Biochemist: A loop methionine, sharing a patch of surface with several cysteines, marks the site on our target, a metal-binding protein.

The target sequence is: MSIKRNIAVLAMLFSVSVSATDVEEQQLTVLKDPNCGCCEKWLQALPDSFSVSVQHPNNLTQRKRDSGISAEVQSCHTAISSNGYVFEGHVPPTLVSHYLAGKKSENGIGLTVPGMPVGSVGMEMGTRFQPYTVYEIKKDGSITPYKQIASLEQQQALSNGGL

The starting minibinder, 73 residues long, is: GYPYYYYNFYYYFANGYYDDDDEELMEFMMKQMAANPEEARRFIREQRARGATPREAMMRFMRLLAERRARQQ

Folding the sequences together gives this model.
Amino acid sequence: MSIKRNIAVLAMLFSVSVSATDVEEQQLTVLKDPNCGCCEKWLQALPDSFSVSVQHPNNLTQRKRDSGISAEVQSCHTAISSNGYVFEGHVPPTLVSHYLAGKKSENGIGLTVPGMPVGSVGMEMGTRFQPYTVYEIKKDGSITPYKQIASLEQQQALSNGGL
Amino acid sequence: GYPYYYYNFYYYFANGYYDDDDEELMEFMMKQMAANPEEARRFIREQRARGATPREAMMRFMRLLAERRARQQ
Repeated sequence: MSIKRNIAVLAMLFSVSVSATDVEEQQLTVLKDPNCGCCEKWLQALPDSFSVSVQHPNNLTQRKRDSGISAEVQSCHTAISSNGYVFEGHVPPTLVSHYLAGKKSENGIGLTVPGMPVGSVGMEMGTRFQPYTVYEIKKDGSITPYKQIASLEQQQALSNGGL
Repeated sequence: GYPYYYYNFYYYFANGYYDDDDEELMEFMMKQMAANPEEARRFIREQRARGATPREAMMRFMRLLAERRARQQ
């Protein structure tokens, strides 16, 4: 009883935060060049549960740097959640949802898939697949491995609840 | 931007992910960056006809895109 009282107080505060966080985590602002084909394919792969607003900033590269995304880990587009987490490039949409809802490392600010790996979400080329790593981005601009995607089958399984 | 598309391509190319002579892959990658996929196809075909390798054609296309972006700034 007494242990659950302390948890109940925290849960009440977190319940309000969870409700607001769920709404905020489903809203993405996507920064891209106007005529980016792979960017559009990635957007089309987002589940209908995401609410997306697209922007075409004049200095996209600098906007990415200002968001904490170093040049080495940049890709063609940046998605920004309403609570400020960043998702750079062809991050599988299931992992975007998982990261927003789940545990983040200390000083984690988001995820990146550097470049445009062939076969990643939005970069499909038949059955051709280039293994890639999803990295977590830290506040200091460094990255650490988050999830390795070794095959097209593994990537597709993420969408089928393989999380 | 366009300079970081070059960085991504060079990184994977330098680490052996792409065959230098894989023209289909080079065309696919260029189409992903182009406003018009037919522009990428035409550009590669013209460069290859002039003796450019697939790598050279890709590099020239990426420079064209970077120049267009600079004019928009």

How do they meet?

Structural biologist: That methionine is the target's M116, and the binder's Y5, M29 and M33 rest against it. Every structure and binding outcome here is predicted by computation, not measured in a laboratory. Each variant is built on the best design so far, the incumbent, and compared with it.

Biochemist: The binder's loop residue Y17 lies against the target's Q130. What does Y17E do?

Structural biologist: Predicted binding is sharply reduced, and the variant cannot be placed reliably on the target. A charged glutamate may be a poor substitute for the broad ring against Q130.

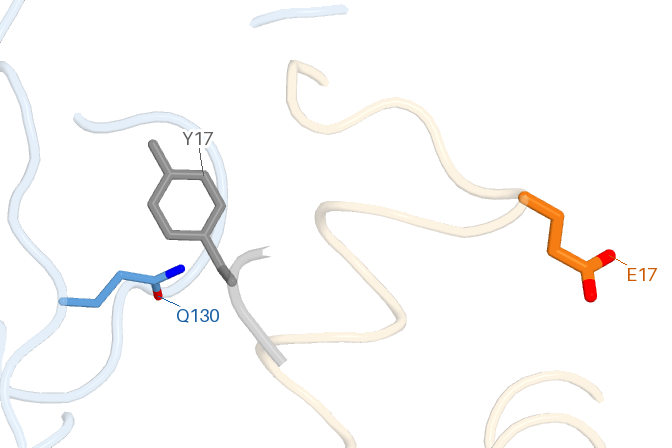
Y17E is overlaid on the earlier pose near target Q130, with the old side chain gray, the new one orange and target residues blue. Dashes in these pictures mark polar contacts in a single prediction; the description keeps to bonds found in a majority of the models.

Biochemist: What about F9D, at a binder loop position with no consistent target contact?

Structural biologist: It comes out far behind in the prediction, with no dependable pose. Direct contacts don't explain the loss.

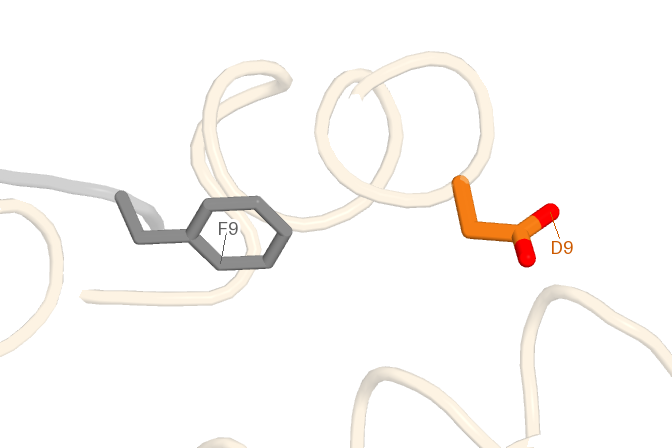
F9D is overlaid on the earlier pose, with no target residue close enough to draw.

Biochemist: M29L comes with I44F. In the binder's second helix, M29 touches target M116 and M123, while I44, in the third, has no regular target partner. How does the pair fare?

Structural biologist: Predicted binding is greatly reduced, and the placement is uncertain. Branched leucine might fit the methionines less well, or phenylalanine might disturb the binder's fold; the effects can't be separated.

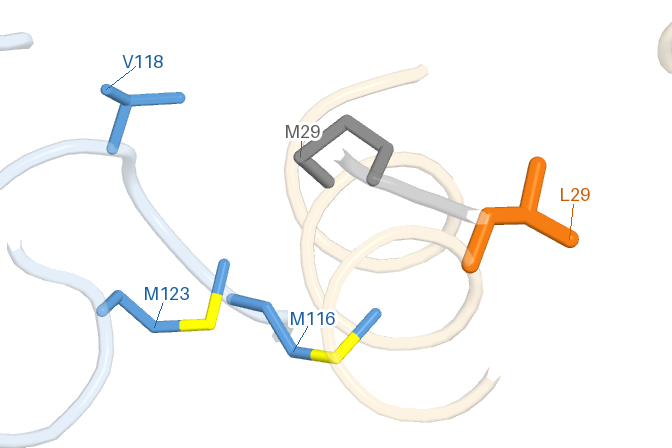
M29L is overlaid on the earlier pose beside target M116, V118 and M123.

Biochemist: Y5F removes the hydroxyl from a binder loop tyrosine that contacts target C76 and M116. Does that matter?

Structural biologist: The variant comes out behind in the prediction. Its pose is too uncertain to read, but since the ring is retained, the hydroxyl probably contributes something.

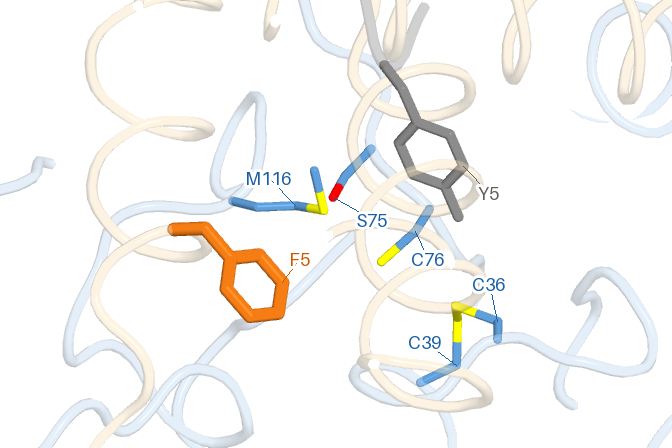
Y5F is overlaid on the earlier pose near target C36, S75, C76 and M116.

Biochemist: And E24P, where the binder's second helix leans on target M125?

Structural biologist: That falls far behind in the prediction, with no trustworthy placement. Proline lacks the backbone amide hydrogen and restricts the chain, so it may distort this helix.

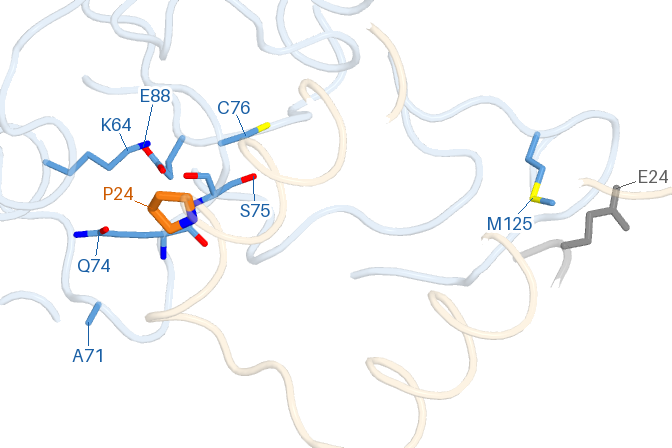
E24P is overlaid on the earlier pose, with target residues including Q74, C76 and M125.

Biochemist: The binder's Y7, in a loop, rests against target E72. What happens with Y7F?

Structural biologist: Predicted binding is much reduced. No reliable pose shows why, though the hydroxyl may suit this polar neighborhood. The starting design is still the incumbent.

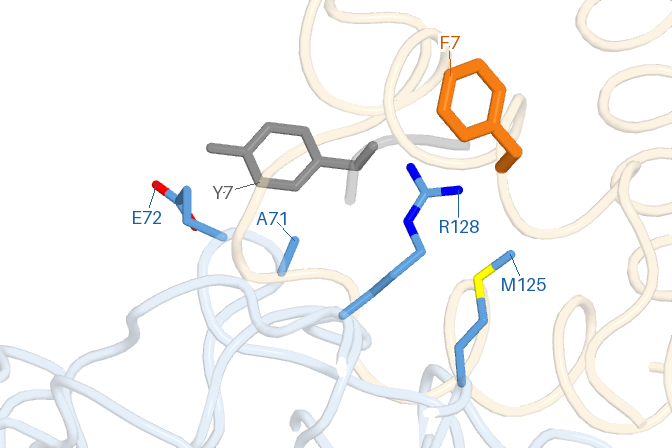
Y7F is overlaid on the earlier pose with target A71, E72, M125 and R128.

Biochemist: Take F13V with M33F. The binder's F13, in the first helix, has no consistent target contact, and M33, in the second, touches target M116.

Structural biologist: This variant comes out far ahead in the prediction and becomes the incumbent, carrying both edits forward. F33 reaches target C36 and C76 as well as M116, while V13 has no regular partner. Binder Y5 gains a hydrogen bond to target D33, although contacts with target G115, M123 and N35 are lost elsewhere. The ring plausibly fills the sulfur-rich patch better than methionine does, but F13V may share the credit.

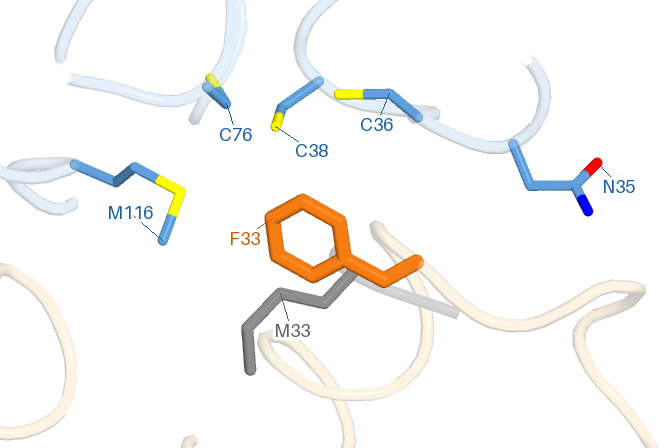
M33F is shown among target N35, C36, C38, C76 and M116.

Biochemist: What of L25E with F33H, both in the binder's second helix? L25 only grazes target V118, M125 and R128, and F33 covers C36, C76 and M116.

Structural biologist: There is a large reduction in predicted binding. E25 lies against V118, and H33 keeps M116 but loses both cysteines. Binder Y12 also loses its hydrogen bond to the target's P114 backbone. Both edits put polar groups against nonpolar surface, so either could be responsible.

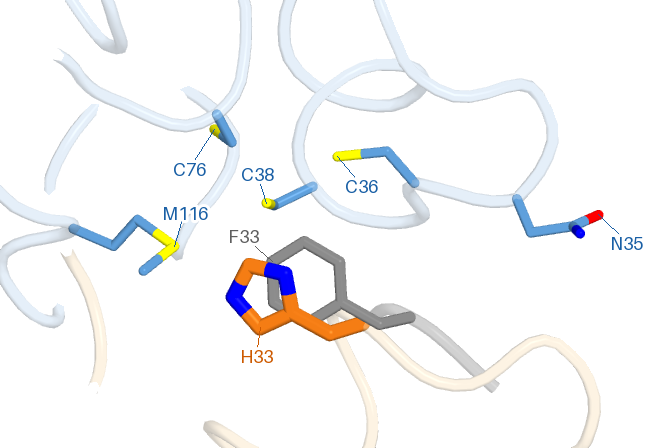
F33H is shown among target N35, C36, C38, C76 and M116.

Biochemist: In the same helix, how do E24I and L25F do together? E24 contacts target M125, and L25 has those glancing contacts.

Structural biologist: They come out far behind in the prediction. F25 settles against V118 and M125, but I24 hardly reaches M125, and the Y12 hydrogen bond goes again. The bulkier ring may displace the binder, or the glutamate's charge may be missed.

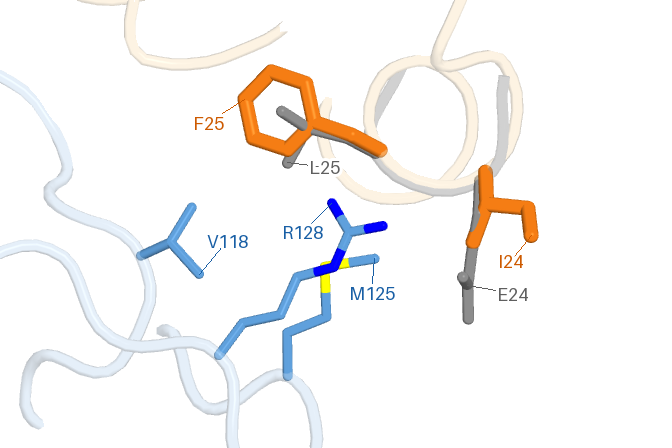
L25F and E24I are shown with target V118, M125 and R128.

Biochemist: The binder's loop residue A35 just brushes target N35. What does A35P give?

Structural biologist: Predicted binding is reduced. P35 sits more closely against N35, and binder Y4 gains target S75, but binder F9 loses a contact it has with M116 in the incumbent. A stiffer loop may alter how the binder sits.

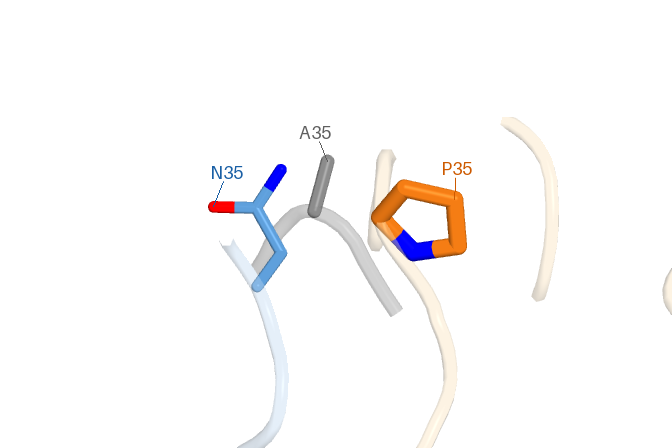
A35P is shown beside target N35.

Biochemist: So the binder's F9 now touches target M116. What does F9D do in this background?

Structural biologist: Predicted binding is improved, and F9D joins the incumbent. D9 only skims the target from N58 to T61, but the pose shifts. Binder Y10 takes over from Y5 in hydrogen bonding to target D33, and binder Y12 meets target Q74. The benefit probably comes from that rearrangement. Since the same edit falls far behind in the starting design, it appears to depend on F13V, M33F or both.

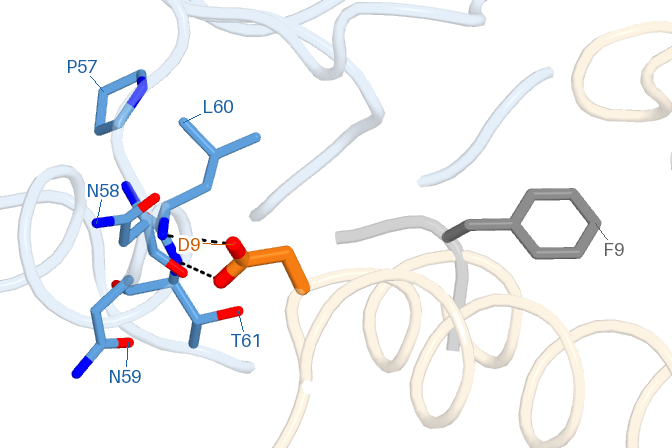
F9D is shown near target P57 through T61, with the old binder overlaid on the new pose.

Biochemist: In this pose the binder's A35 has no lasting target contact. How does A35P fare here?

Structural biologist: It again comes out behind in the prediction. P35 grazes target N35, and binder R69 loses a hydrogen bond to the target's P57 backbone. In both backgrounds, proline's rigidity seems to cost a contact elsewhere.

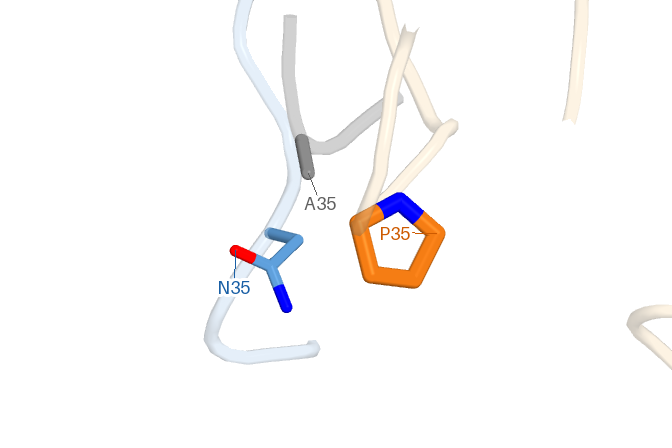
A35P is shown next to target N35.

Biochemist: And N8S, at a binder loop residue that lightly touches target T61?

Structural biologist: Predicted binding is essentially unchanged, so the incumbent keeps N8. Serine makes no consistent contact, which suggests that the touch on T61 is worth little.

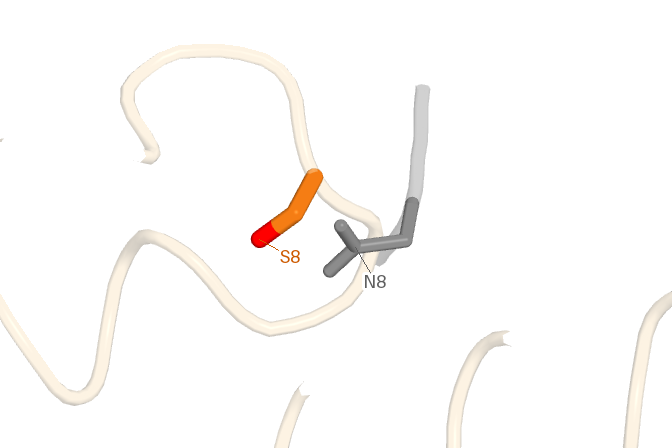
N8S is shown with the old binder overlaid on the new pose and no target residue near enough to draw.

Biochemist: Nearby in that loop, Y6 brushes target A71. What about Y6F?

Structural biologist: It comes out about level in the prediction and isn't kept. F6 skims target T61, R65 and A71, and binder Y2 picks up target E72. This hydroxyl appears dispensable.

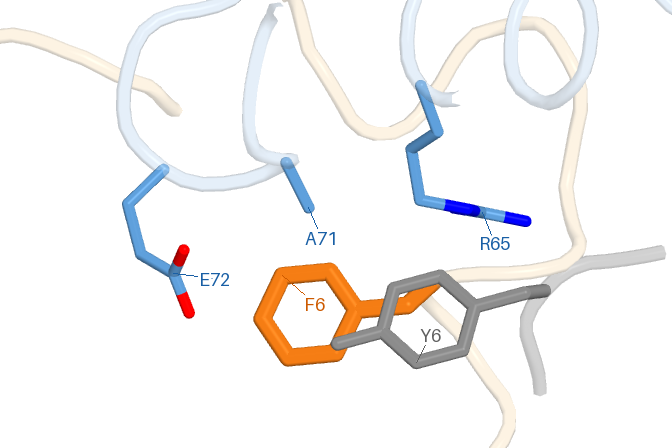
Y6F is shown with target R65, A71 and E72.

Biochemist: F28, in the binder's second helix, lies across target M123 and M125. What follows from F28E?

Structural biologist: Predicted binding is strongly reduced. E28 keeps only M125, the pose shifts, and binder Y12, E24 and R69 each lose a contact. Methionines offer a pliable, nonpolar surface that likely suits a ring much better than a carboxylate.

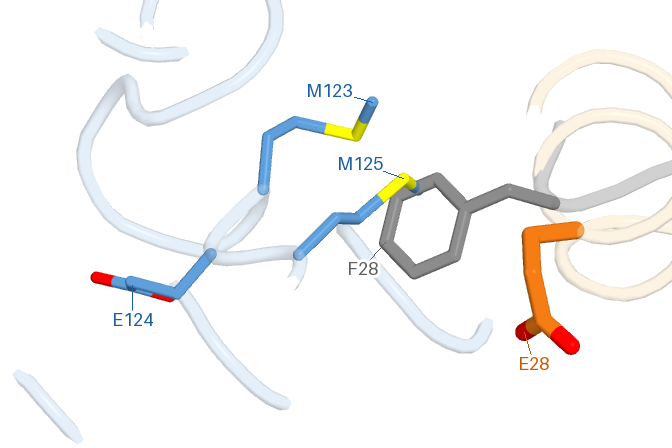
F28E is shown against target M123, E124 and M125.

Biochemist: The binder's Y11, in the first helix, has no regular target partner. What does Y11S do?

Structural biologist: It comes out ahead in the prediction and is carried into the incumbent. S11 has no regular partner either, so the contacts don't explain the gain. A smaller side chain might help this segment adopt its bound shape.

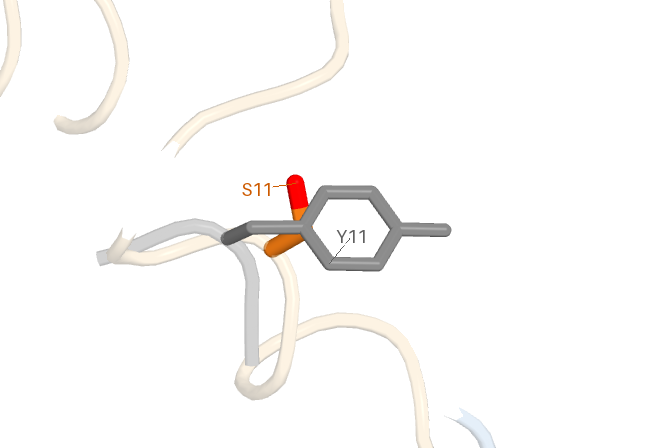
Y11S is shown with no target residue close enough to draw.

Biochemist: And D9Y, where the binder's loop aspartate grazes target N58 and T61?

Structural biologist: The prediction puts it far behind. Y9 finds no steady partner, and the pose shifts. Some contacts form elsewhere, but binder Y10 loses target D33 and Y12 loses Q74, undoing what arrives with F9D. In this background, an aromatic ring at position 9 seems to encourage a less favorable arrangement.

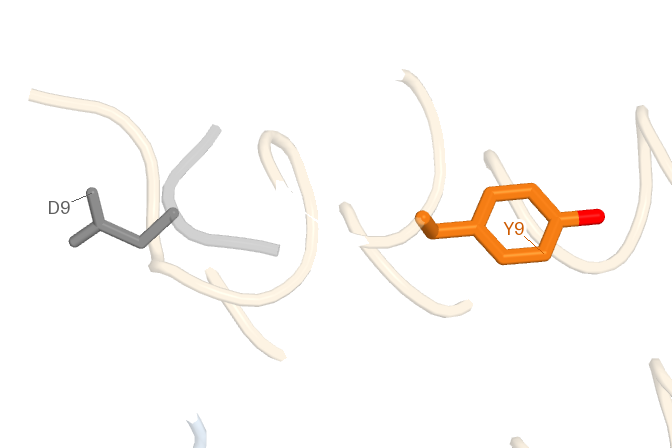
D9Y is shown with the old binder overlaid on the new pose and no target residue within drawing distance.

Biochemist: Which design is best overall?

Structural biologist: The one carrying F9D, Y11S, F13V and M33F. It comes out far ahead of the start in the prediction, and its interface is modelled with confidence.

Its sequence is: GYPYYYYNDYSYVANGYYDDDDEELMEFMMKQFAANPEEARRFIREQRARGATPREAMMRFMRLLAERRARQQ

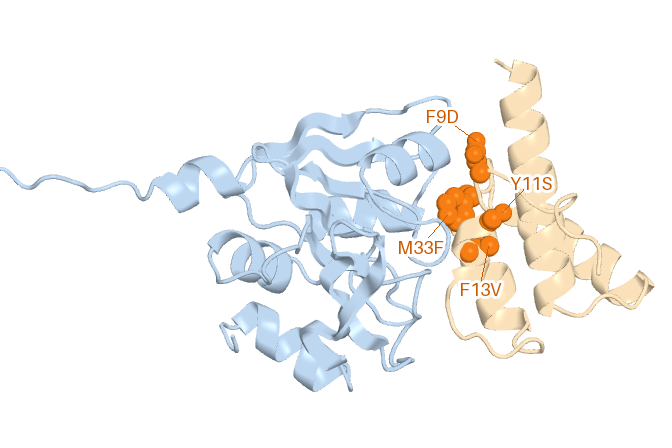
The whole final complex is shown with the target pale blue, the binder pale orange and the side chains that differ from the start as orange spheres.

Biochemist: What does this target want from a binder?

Structural biologist: The predictions favor a nonpolar helix face over the target's sulfur-rich surface. Binder F33 covers C36, C76 and M116, F28 lies on M123 and M125, and L25 meets V118. From the binder's first helix, Y12 rests on target Q74 through C76, and V13 reaches M116 in the final model.

Polar contacts surround that core. Binder D22 and E24 form salt bridges with target R128, Y10 and R69 engage target D33, Q32 hydrogen bonds to the target backbone at G37 and C38, and Y17's backbone bonds to target Q130. Most of these are seen in the model without being tested by an edit.

Once V13 and F33 are present, the predictions also favor small polar residues at binder positions 9 and 11. They disfavor glutamate at 17 or 28, proline at 24 or 35, the polar pairing of E25 and H33, and, in the starting design, removing the hydroxyl of Y5 or Y7. An edit's predicted effect can reverse with its background, so a rejected edit can be worth revisiting after the interface changes.